# Editing a minibinder against a Burkholderia GNAT family N-acetyltransferase

The target is a GNAT family N-acetyltransferase from Burkholderia.

Target sequence: MRVRMNKSAIVAAVDGWQCFKHDLLRARAQRSNGGWANYFLLHVGSDEAGLMVLDILDRPPCAVIREIYVLPDFRQGGLGDQLLSHAQTVAERRLLRTLKLEVRPLDASTSLEWLTQWYLKRGFREDPTRPAEMIKEFAGSTVS

Starting minibinder: MPIIEIKLPKNSREEAEEKIEKLIEEIGESFLAKLKFDNGDVYYFYYDYENDKSYLSPYYFSKEDIILLR

The two are predicted to dock like this:
């Protein structure tokens, strides 16, 4: 067994669903093409490895995670977390204090219960005003 | 409560916002609007007239959601 540095994984904003070259990523991005959607491509080296679609809303201000998806060949742990960390960074840069999502049934390889636990472990909880949704609020110092 | 469907060109956030503000002025009560974009993507808008609060979400507002938001 050898130790190898992983190729750098990078998350970058892209202008729209057309920017995804991998057919599966492009098809997923195309599902969410409304006026508030922001698209992010996860690269590993020169390879497209995943996507995130994030709605940036202002009524009230929040970010909604529409999609976090990592291609099967790149599911080596941590890339989903990297996308989620990026979502929080984007939200914080936009002066938002809230990430939200609705956990929906996934394909046969990912159970709703497993996915709910994945988000719970990452600081999400049930939204008290929208019980079908999960919410993460950022612990905050006062903003001036 | 009125439920209104608005059809929009893709990537037309400004048009959506303009139509929402017009509905707020014209309806004079709480309402739900379904914003359908050209690619089939949907957003939901709830206006609480009594409290002058508005809510936008990619997820539908159930009756229970509305009660909790008030």

Every structure here is a computed model of target and binder, and every binding outcome is a prediction rather than a measurement.

## The region around binder position 59

Round 1 makes the edit Y59F. Per the model, it probably impairs recognition of the target relative to the parent, the best design so far, which here is the starting sequence. Binder Tyr59 sits in a loop and rests against target Val64, Leu101, Glu102 and Glu133. It also hydrogen bonds to the backbone of target Glu102 and, through its own backbone, to target Arg130. Phenylalanine keeps the ring contacts but neither bond, and binder Ser57 and Phe61 also let go of Arg130. In this background, the hydroxyl seems to help hold the loop in place. The edit is dropped.

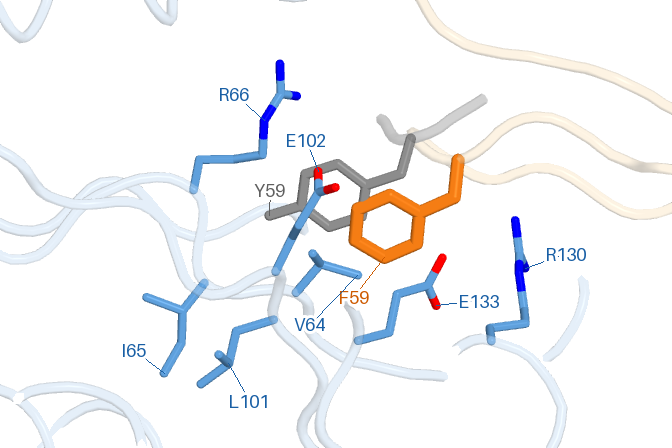
Y59F near target Val64, Leu101, Glu102, Arg130 and Glu133, with the old side chain in gray, the new one in orange and target residues in blue. These views use one predicted model apiece and draw its polar contacts as dashes; the text counts only contacts that most of the models share.

Round 2 tries S62I. Think of it as a predicted downgrade to binding. Neither serine nor isoleucine at this binder loop position touches the target consistently, yet binder Ser57 and Phe61 again lose hold of target Arg130. The effect is presumably indirect, with a branched, nonpolar side chain reshaping the loop. The parent stays.

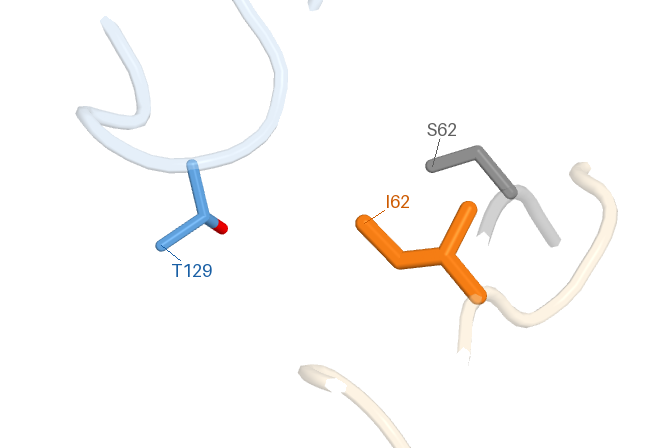
S62I beside target Thr129.

Round 3 tests Y55K. Given this edit, the binder is expected to bind the target far worse. Binder Tyr55, on strand 4, only grazes target Arg59 and Pro60, whereas the lysine puts its positive charge near target Lys100. Binder Ala16 gains contact with target Trp36, but binder Ser57 and Tyr59 lose their hydrogen bonds to target Arg130, and Tyr59 leaves target Glu133. Repulsion may contribute, as may the loss of a ring that supports the binder's sheet. Tyr55 is retained.

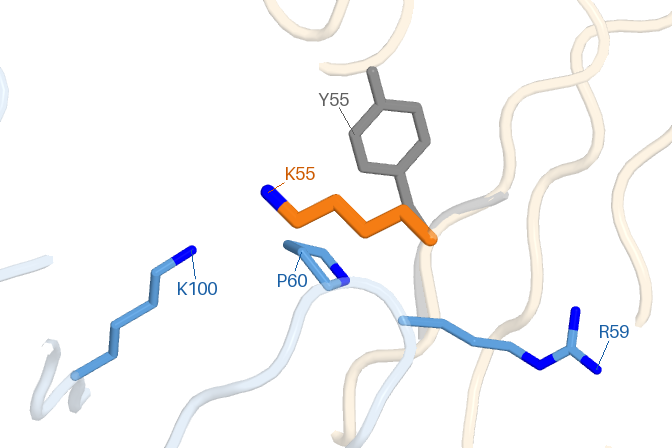
Y55K with target Arg59, Pro60 and Lys100.

Round 4 combines R13Y+Y59L. The predicted affinity trails that of the parent by a wide margin. In the parent, binder Arg13 on helix 1 lies against target Gly35 and Trp36, while binder Tyr59 covers the patch around target Val64. The variant cannot be placed reliably, so its contacts are unknown. It gives up a charge at one site and an aromatic ring at the other, and either could matter. Both edits are discarded.

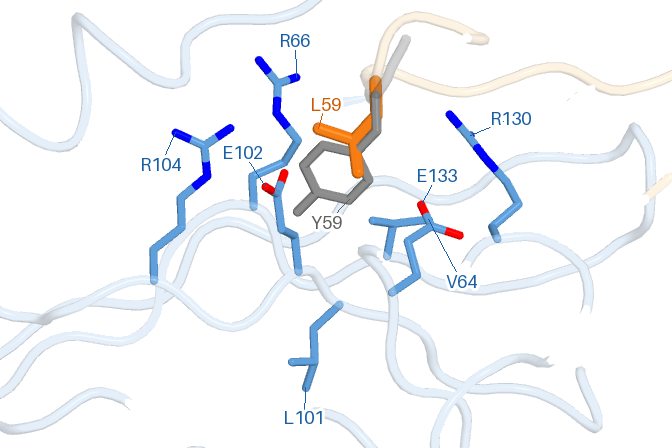
Y59L among target Val64, Leu101, Glu102, Arg130 and Glu133.

## Helix 1 and the target's Asp58–Arg59 loop

Round 5 introduces E17R+E21K. In this variant, modelled recognition of the target is much poorer. On helix 1 of the parent, Glu17 sits near the like charge of target Asp58, and Glu21 forms a salt bridge with target Arg59. Reversing both charges could relieve the first repulsion, but it would replace the salt bridge with a new one between positive groups that repel. No dependable complex emerges to confirm this, and the parent stands.

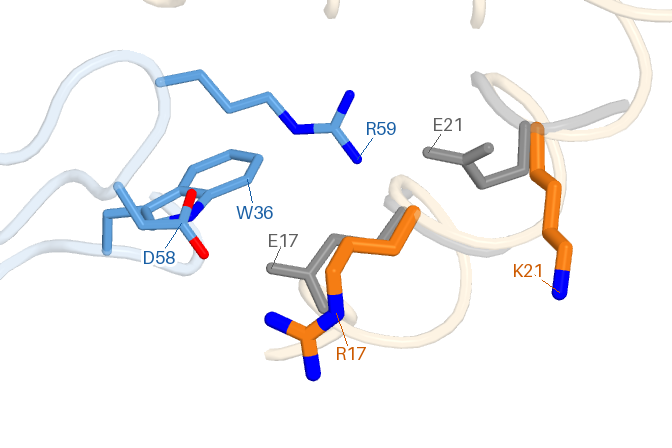
E17R+E21K laid onto the parent's pose, near target Trp36, Asp58 and Arg59.

Round 6 pairs E21W+Y59E. Computationally, this binder compares very unfavorably with the parent, and its position on the target is uncertain. Tryptophan cannot reproduce the salt bridge from binder Glu21 to target Arg59. Glutamate at binder position 59 would replace a ring with a negative charge beside target Glu102 and Glu133. Both are plausible costs that this round cannot separate, and neither edit is kept.

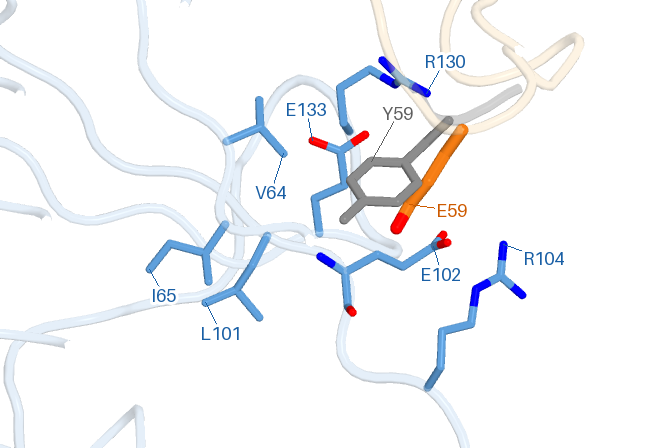
Y59E laid onto the parent's pose, with target Val64, Leu101, Glu102 and Glu133.

## Strand 3 and the nearby loops

Round 7 brings together D41R+P58S+Y59F. Per the model, these edits probably enhance recognition of the target, and the variant becomes the parent. Binder Pro58 already lies against target Val64 and Arg66. Serine keeps those contacts and adds hydrogen bonds to target Asp55 and, through its backbone, to Arg66. On binder strand 3, Arg41 gives up the salt bridge that Asp41 made with target Arg66 and instead lies against that residue and target Asn33, despite the like charge. Binder Phe59 keeps the ring contacts without tyrosine's hydrogen bonds.

Elsewhere, binder Ala16 meets target Trp36 and binder Tyr43 meets target Leu57. Binder Tyr43 loses its bond to target Arg66, binder Ser57 its bond to target Arg130, and binder Phe45 its contact with target Arg59. Since Y59F alone was predicted to hurt, its partners apparently offset that cost or change its setting. The new bonds at Ser58 are an appealing explanation, but neither partner is tested alone.

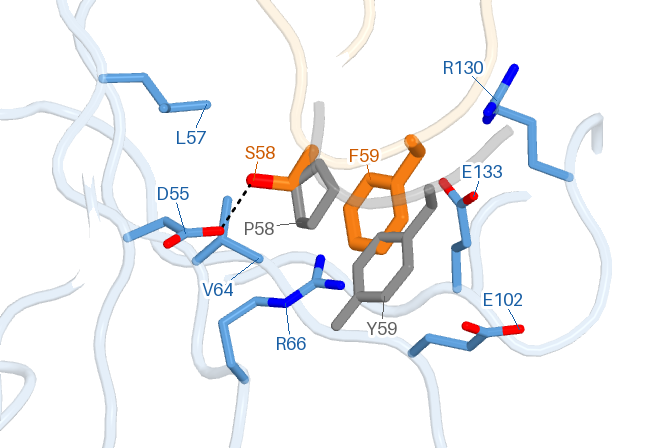
P58S+Y59F with target Asp55, Val64, Arg66, Glu102 and Glu133.

Round 8 applies D38A+E64K. Think of the pair as a predicted upgrade to binding, and both edits pass into the new parent. Binder loop position 38 goes from no lasting contact to a light brush with target Asn33. Position 64, on binder helix 2, has no lasting contact before or after. The contacts do not explain the gain, although the shift toward a more positive binder could play a part.

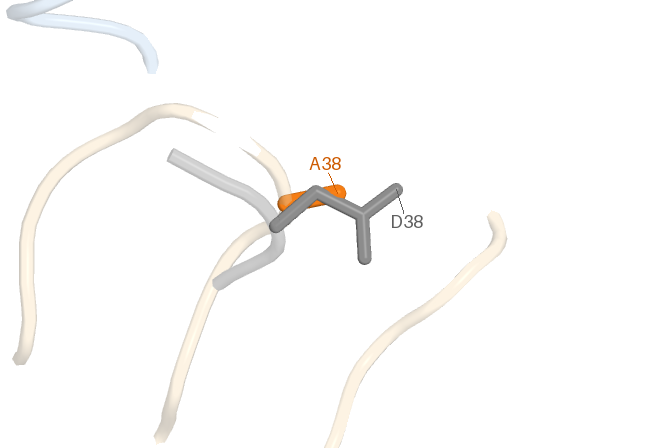
D38A, with no target residue close enough to be drawn.

Round 9 makes Y43H. With this edit, the binder is predicted to bind the target far worse. Binder Tyr43 reaches from strand 3 to target Gly34, Trp36, Asp55 and Leu57, and hydrogen bonds to Asp55. Histidine keeps that bond and the Trp36 contact but loses the remaining packing. The hydrogen bond alone seems insufficient, and the larger ring is probably needed to fill the space. Tyr43 stays.

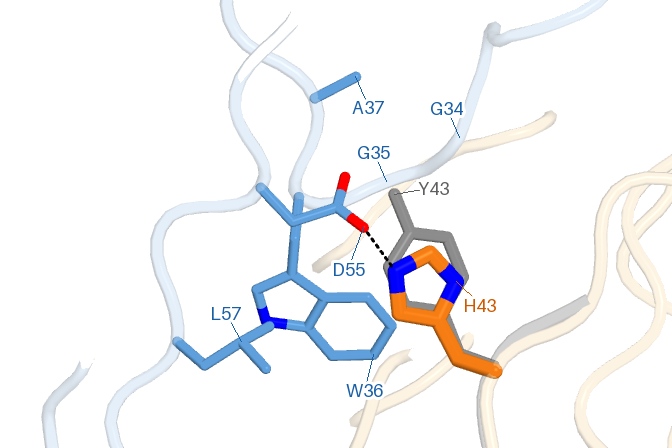
Y43H among target Gly34, Trp36, Asp55 and Leu57.

## The patches at target Trp36 and Glu102

Round 10 tests R13W. The computed affinity falls far below that of the parent, and the model finds no trustworthy placement. In the current parent, binder Arg13 both lies along target Gly35 and Trp36 and forms a salt bridge with target Asp58. Arginine plausibly suits this spot because its flexible stem provides packing while its tip provides charge. Tryptophan offers surface but no charge, and the edit is dropped.

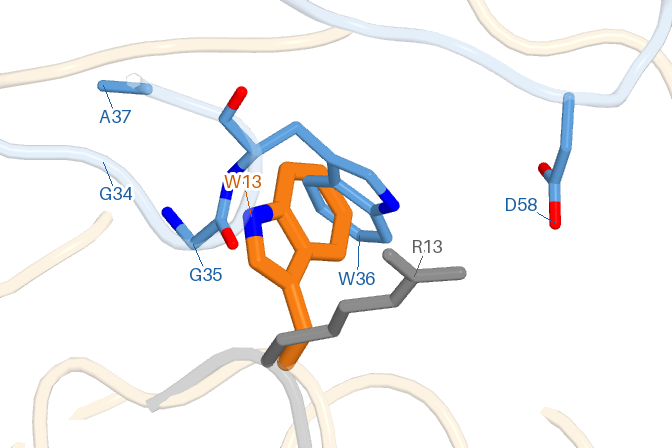
R13W laid onto the parent's pose, near target Gly35, Trp36 and Asp58.

Round 11 tries F59K. In this variant, predicted recognition of the target is much poorer. The binder's lysine stays against target Glu102 and forms a salt bridge with it, but abandons target Val64, Leu101 and Glu133. Next door, binder Ser58 loses its hydrogen bonds to target Asp55 and Arg66 and its contact with Val64. Despite the acidic rim, this patch appears to value a ring that seats the loop above a matching charge. Phe59 remains.

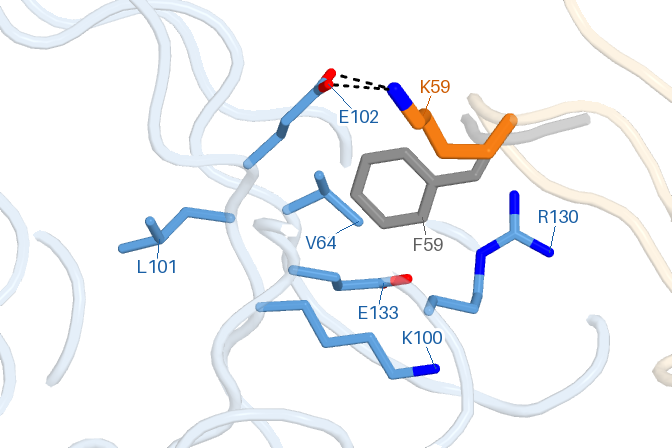
F59K with target Val64, Leu101, Glu102 and Glu133.

Round 12 makes S12A. Computationally, this binder performs comparably to the parent. Binder Ser12, in the loop before helix 1, only skims target Gly35, and alanine makes no lasting contact. So marginal a touch seems to contribute little, and the parent is unchanged.

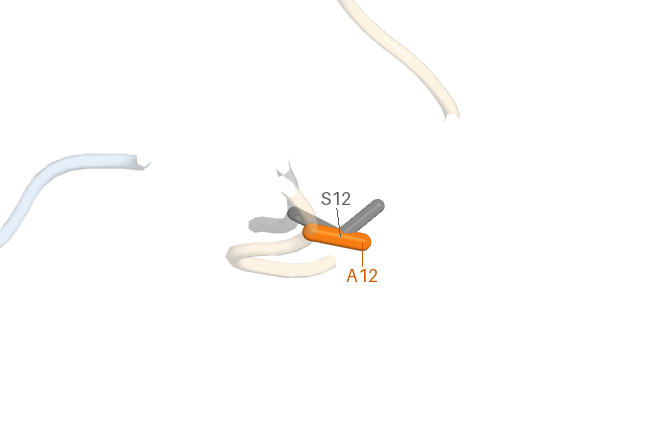
S12A, with no target residue near enough to be drawn.

## The edge facing target Ser32 and Asn33

Round 13 combines A16S+N39K+R41L. Per the model, these edits probably impair recognition of the target severely, and the binding geometry is unresolved. In the parent, binder Ala16 touches target Trp36, and binder Asn39 lightly brushes target Gln30, Arg31 and Asn33. Binder Arg41 hydrogen bonds to target Ser32, pairs backbones with target Asn33 and lies against target Arg66, with target Arg104 also nearby. Serine would add polarity beside Trp36, lysine would add charge near Arg31, and leucine has no hydrogen-bonding side chain. Any of these could contribute, and none is carried forward.

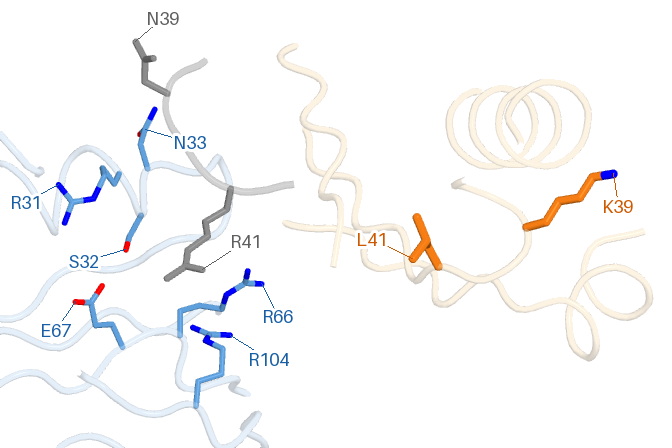
N39K+R41L laid onto the parent's pose, near target Arg31, Ser32, Asn33 and Arg66.

Round 14 tests A38V. Think of it as a predicted upgrade to binding, which makes this variant the parent. Where binder Ala38 only brushed target Asn33, Val38 hydrogen bonds to it through the backbone, and binder Asn39 now does the same. Since the new bonds use the binder's main chain, the branched valine probably acts by favoring a loop shape that presents them to the target.

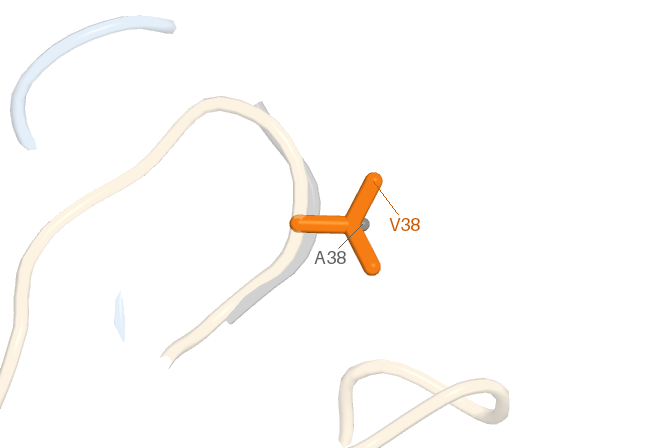
A38V, with no target residue within drawing range.

Round 15 introduces R13E+L35V+R41W. Given these edits, the binder is expected to bind the target far worse, and no credible complex is obtained. Glutamate at binder position 13 would face target Asp58 with a like charge. Valine shortens binder Leu35, which reaches from strand 2 to target Trp36. Tryptophan puts a rigid ring where binder Arg41 bonds to target Ser32 and the backbone of target Arg66. The loss cannot be assigned to one edit, and all are discarded.

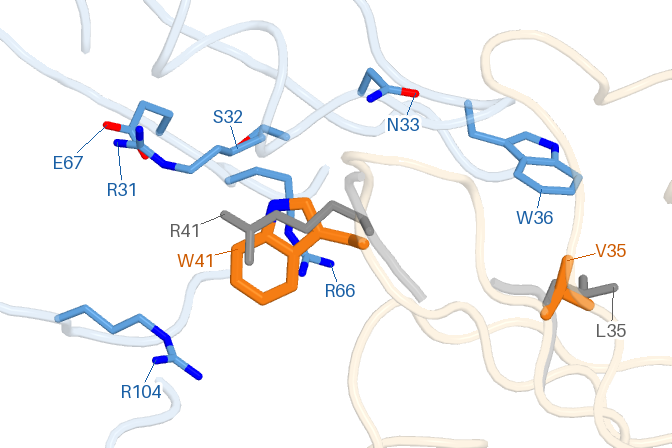
L35V+R41W laid onto the parent's pose, with target Ser32, Asn33, Trp36 and Arg66.

Round 16 pairs R41D+S54E. The predicted affinity trails that of the parent, even though the charges look better matched. Binder Asp41 restores the salt bridge with target Arg66 and keeps the backbone pairing with target Asn33. On binder strand 4, Glu54 turns serine's hydrogen bond with target Arg59 into a salt bridge, and binder Glu17 pairs with Arg59 too. However, position 41 loses its hydrogen bonds to target Ser32 and the Arg66 backbone. The backbone bonds from binder Val38 and Asn39 to Asn33, and from binder Ser58 to Arg66, also disappear. That network may be worth more than the added charge pairs. The parent stands.

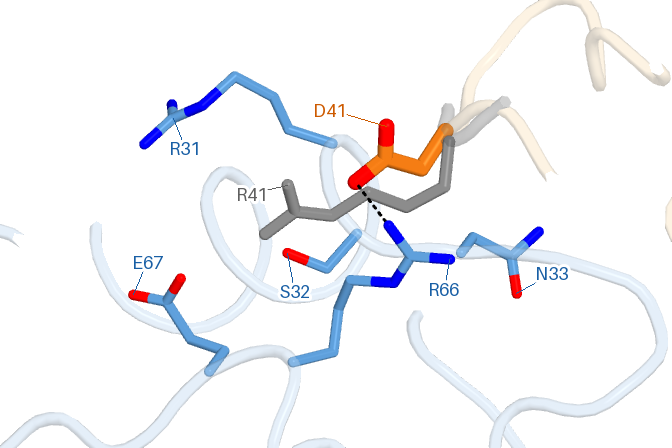
R41D near target Ser32, Asn33 and Arg66.

## Across the binder's sheet

Round 17 applies Y43R+F59W. In this variant, modelled recognition of the target is much poorer, with no reliable placement. Arginine could in principle pair with target Asp55, but it removes the ring of binder Tyr43 from between target Trp36 and Leu57. Tryptophan at binder position 59 stays aromatic but may be too large for the patch at target Val64. These remain inferences about a joint change, and both edits are dropped.

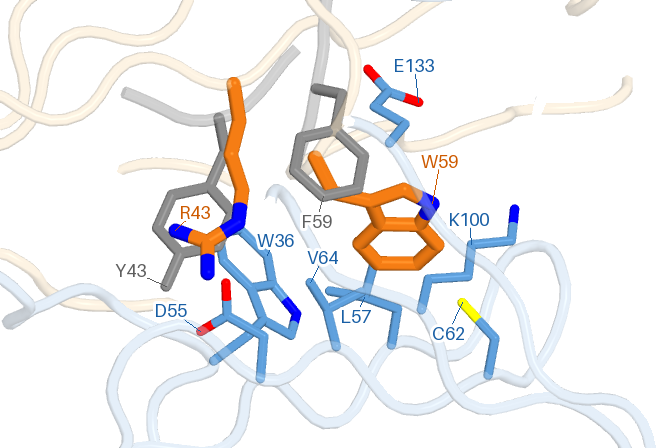
Y43R+F59W laid onto the parent's pose, with target Trp36, Asp55, Leu57, Val64 and Glu133.

Round 18 tries F45Y+Y55I. Computationally, this binder compares very unfavorably with the parent, and its pose is unsettled. In the parent, binder Phe45 on strand 3 only grazes target Arg59, and binder Tyr55 only grazes Arg59 and target Pro60. Such light contacts do not explain so large a loss. As in round 3, removing the ring at position 55 may disturb the binder's sheet, though the added hydroxyl at 45 could also matter. Neither edit is kept.

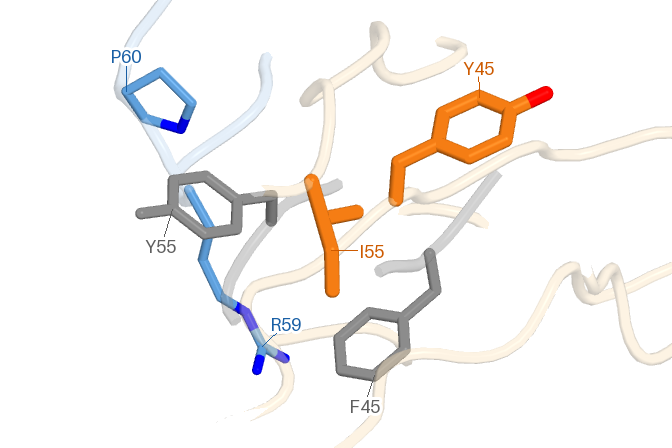
F45Y+Y55I laid onto the parent's pose, beside target Arg59 and Pro60.

Round 19 combines R13M+R41L. Per the model, the pair probably impairs recognition of the target greatly, and the complex is not dependably defined. Both binder arginines become nonpolar. Methionine might still lie along target Trp36 but cannot form a salt bridge with target Asp58, and leucine's side chain cannot hydrogen bond to target Ser32. Packing alone appears inadequate at one or both sites, so the parent stays.

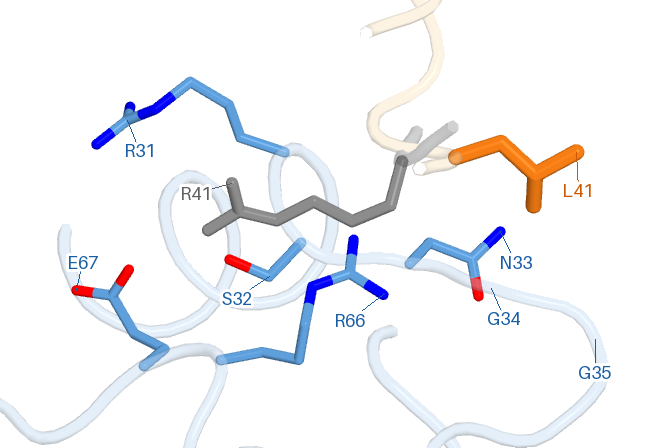
R41L with target Ser32, Asn33 and Arg66.

## What the target wants from a binder

The best design overall is the one from round 14, which carries D38V+D41R+P58S+Y59F+E64K relative to the start. It is predicted to bind far better than the starting design, with a confidently modelled interface.

Final sequence: MPIIEIKLPKNSREEAEEKIEKLIEEIGESFLAKLKFVNGRVYYFYYDYENDKSYLSSFYFSKKDIILLR

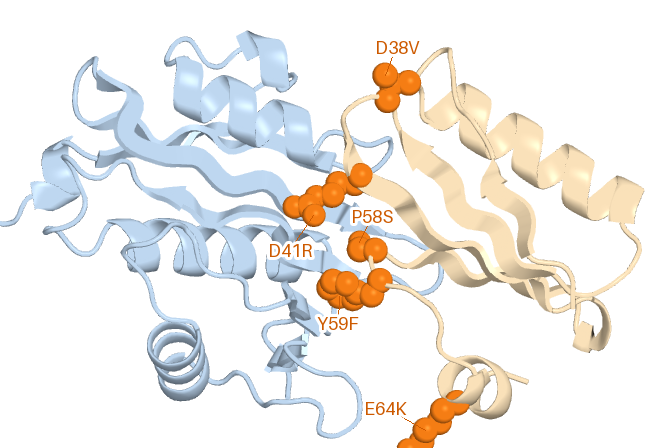
The final complex, with the target in pale blue, the binder in pale orange and the side chains that differ from the start as orange spheres.

The predictions favor close packing around target Trp36, supplied by binder Arg13, Ala16, Leu35, Phe37, Tyr43 and Leu56. Position 43 does best with tyrosine, which fills the space while bonding to target Asp55. Position 13 does best with arginine, which also pairs with target Asp58. At binder position 59, they favor a phenyl-sized ring against target Val64 and Leu101. Phenylalanine serves alongside Arg41 and Ser58, while tyrosine is preferred in the starting background.

Around these anchors, the predictions favor hydrogen bonds, many involving backbone. Valine at binder position 38 appears to shape the loop for target Asn33, Arg41 engages target Ser32 and Arg66, and a small polar Ser58 links target Asp55 and Arg66. Binder Ser54 and the Leu56 backbone hold target Arg59, while the Tyr60 backbone and Asp65 hold target Arg130.

The modelled results argue against shrinking binder Tyr43, charging position 59 or replacing Arg13. They also discourage changing binder Tyr55 or Ser62 merely because they make little direct contact and, less certainly, giving up the negative charge of binder Glu21. Above all, they advise against adding salt bridges at the expense of ring packing or the hydrogen-bond network.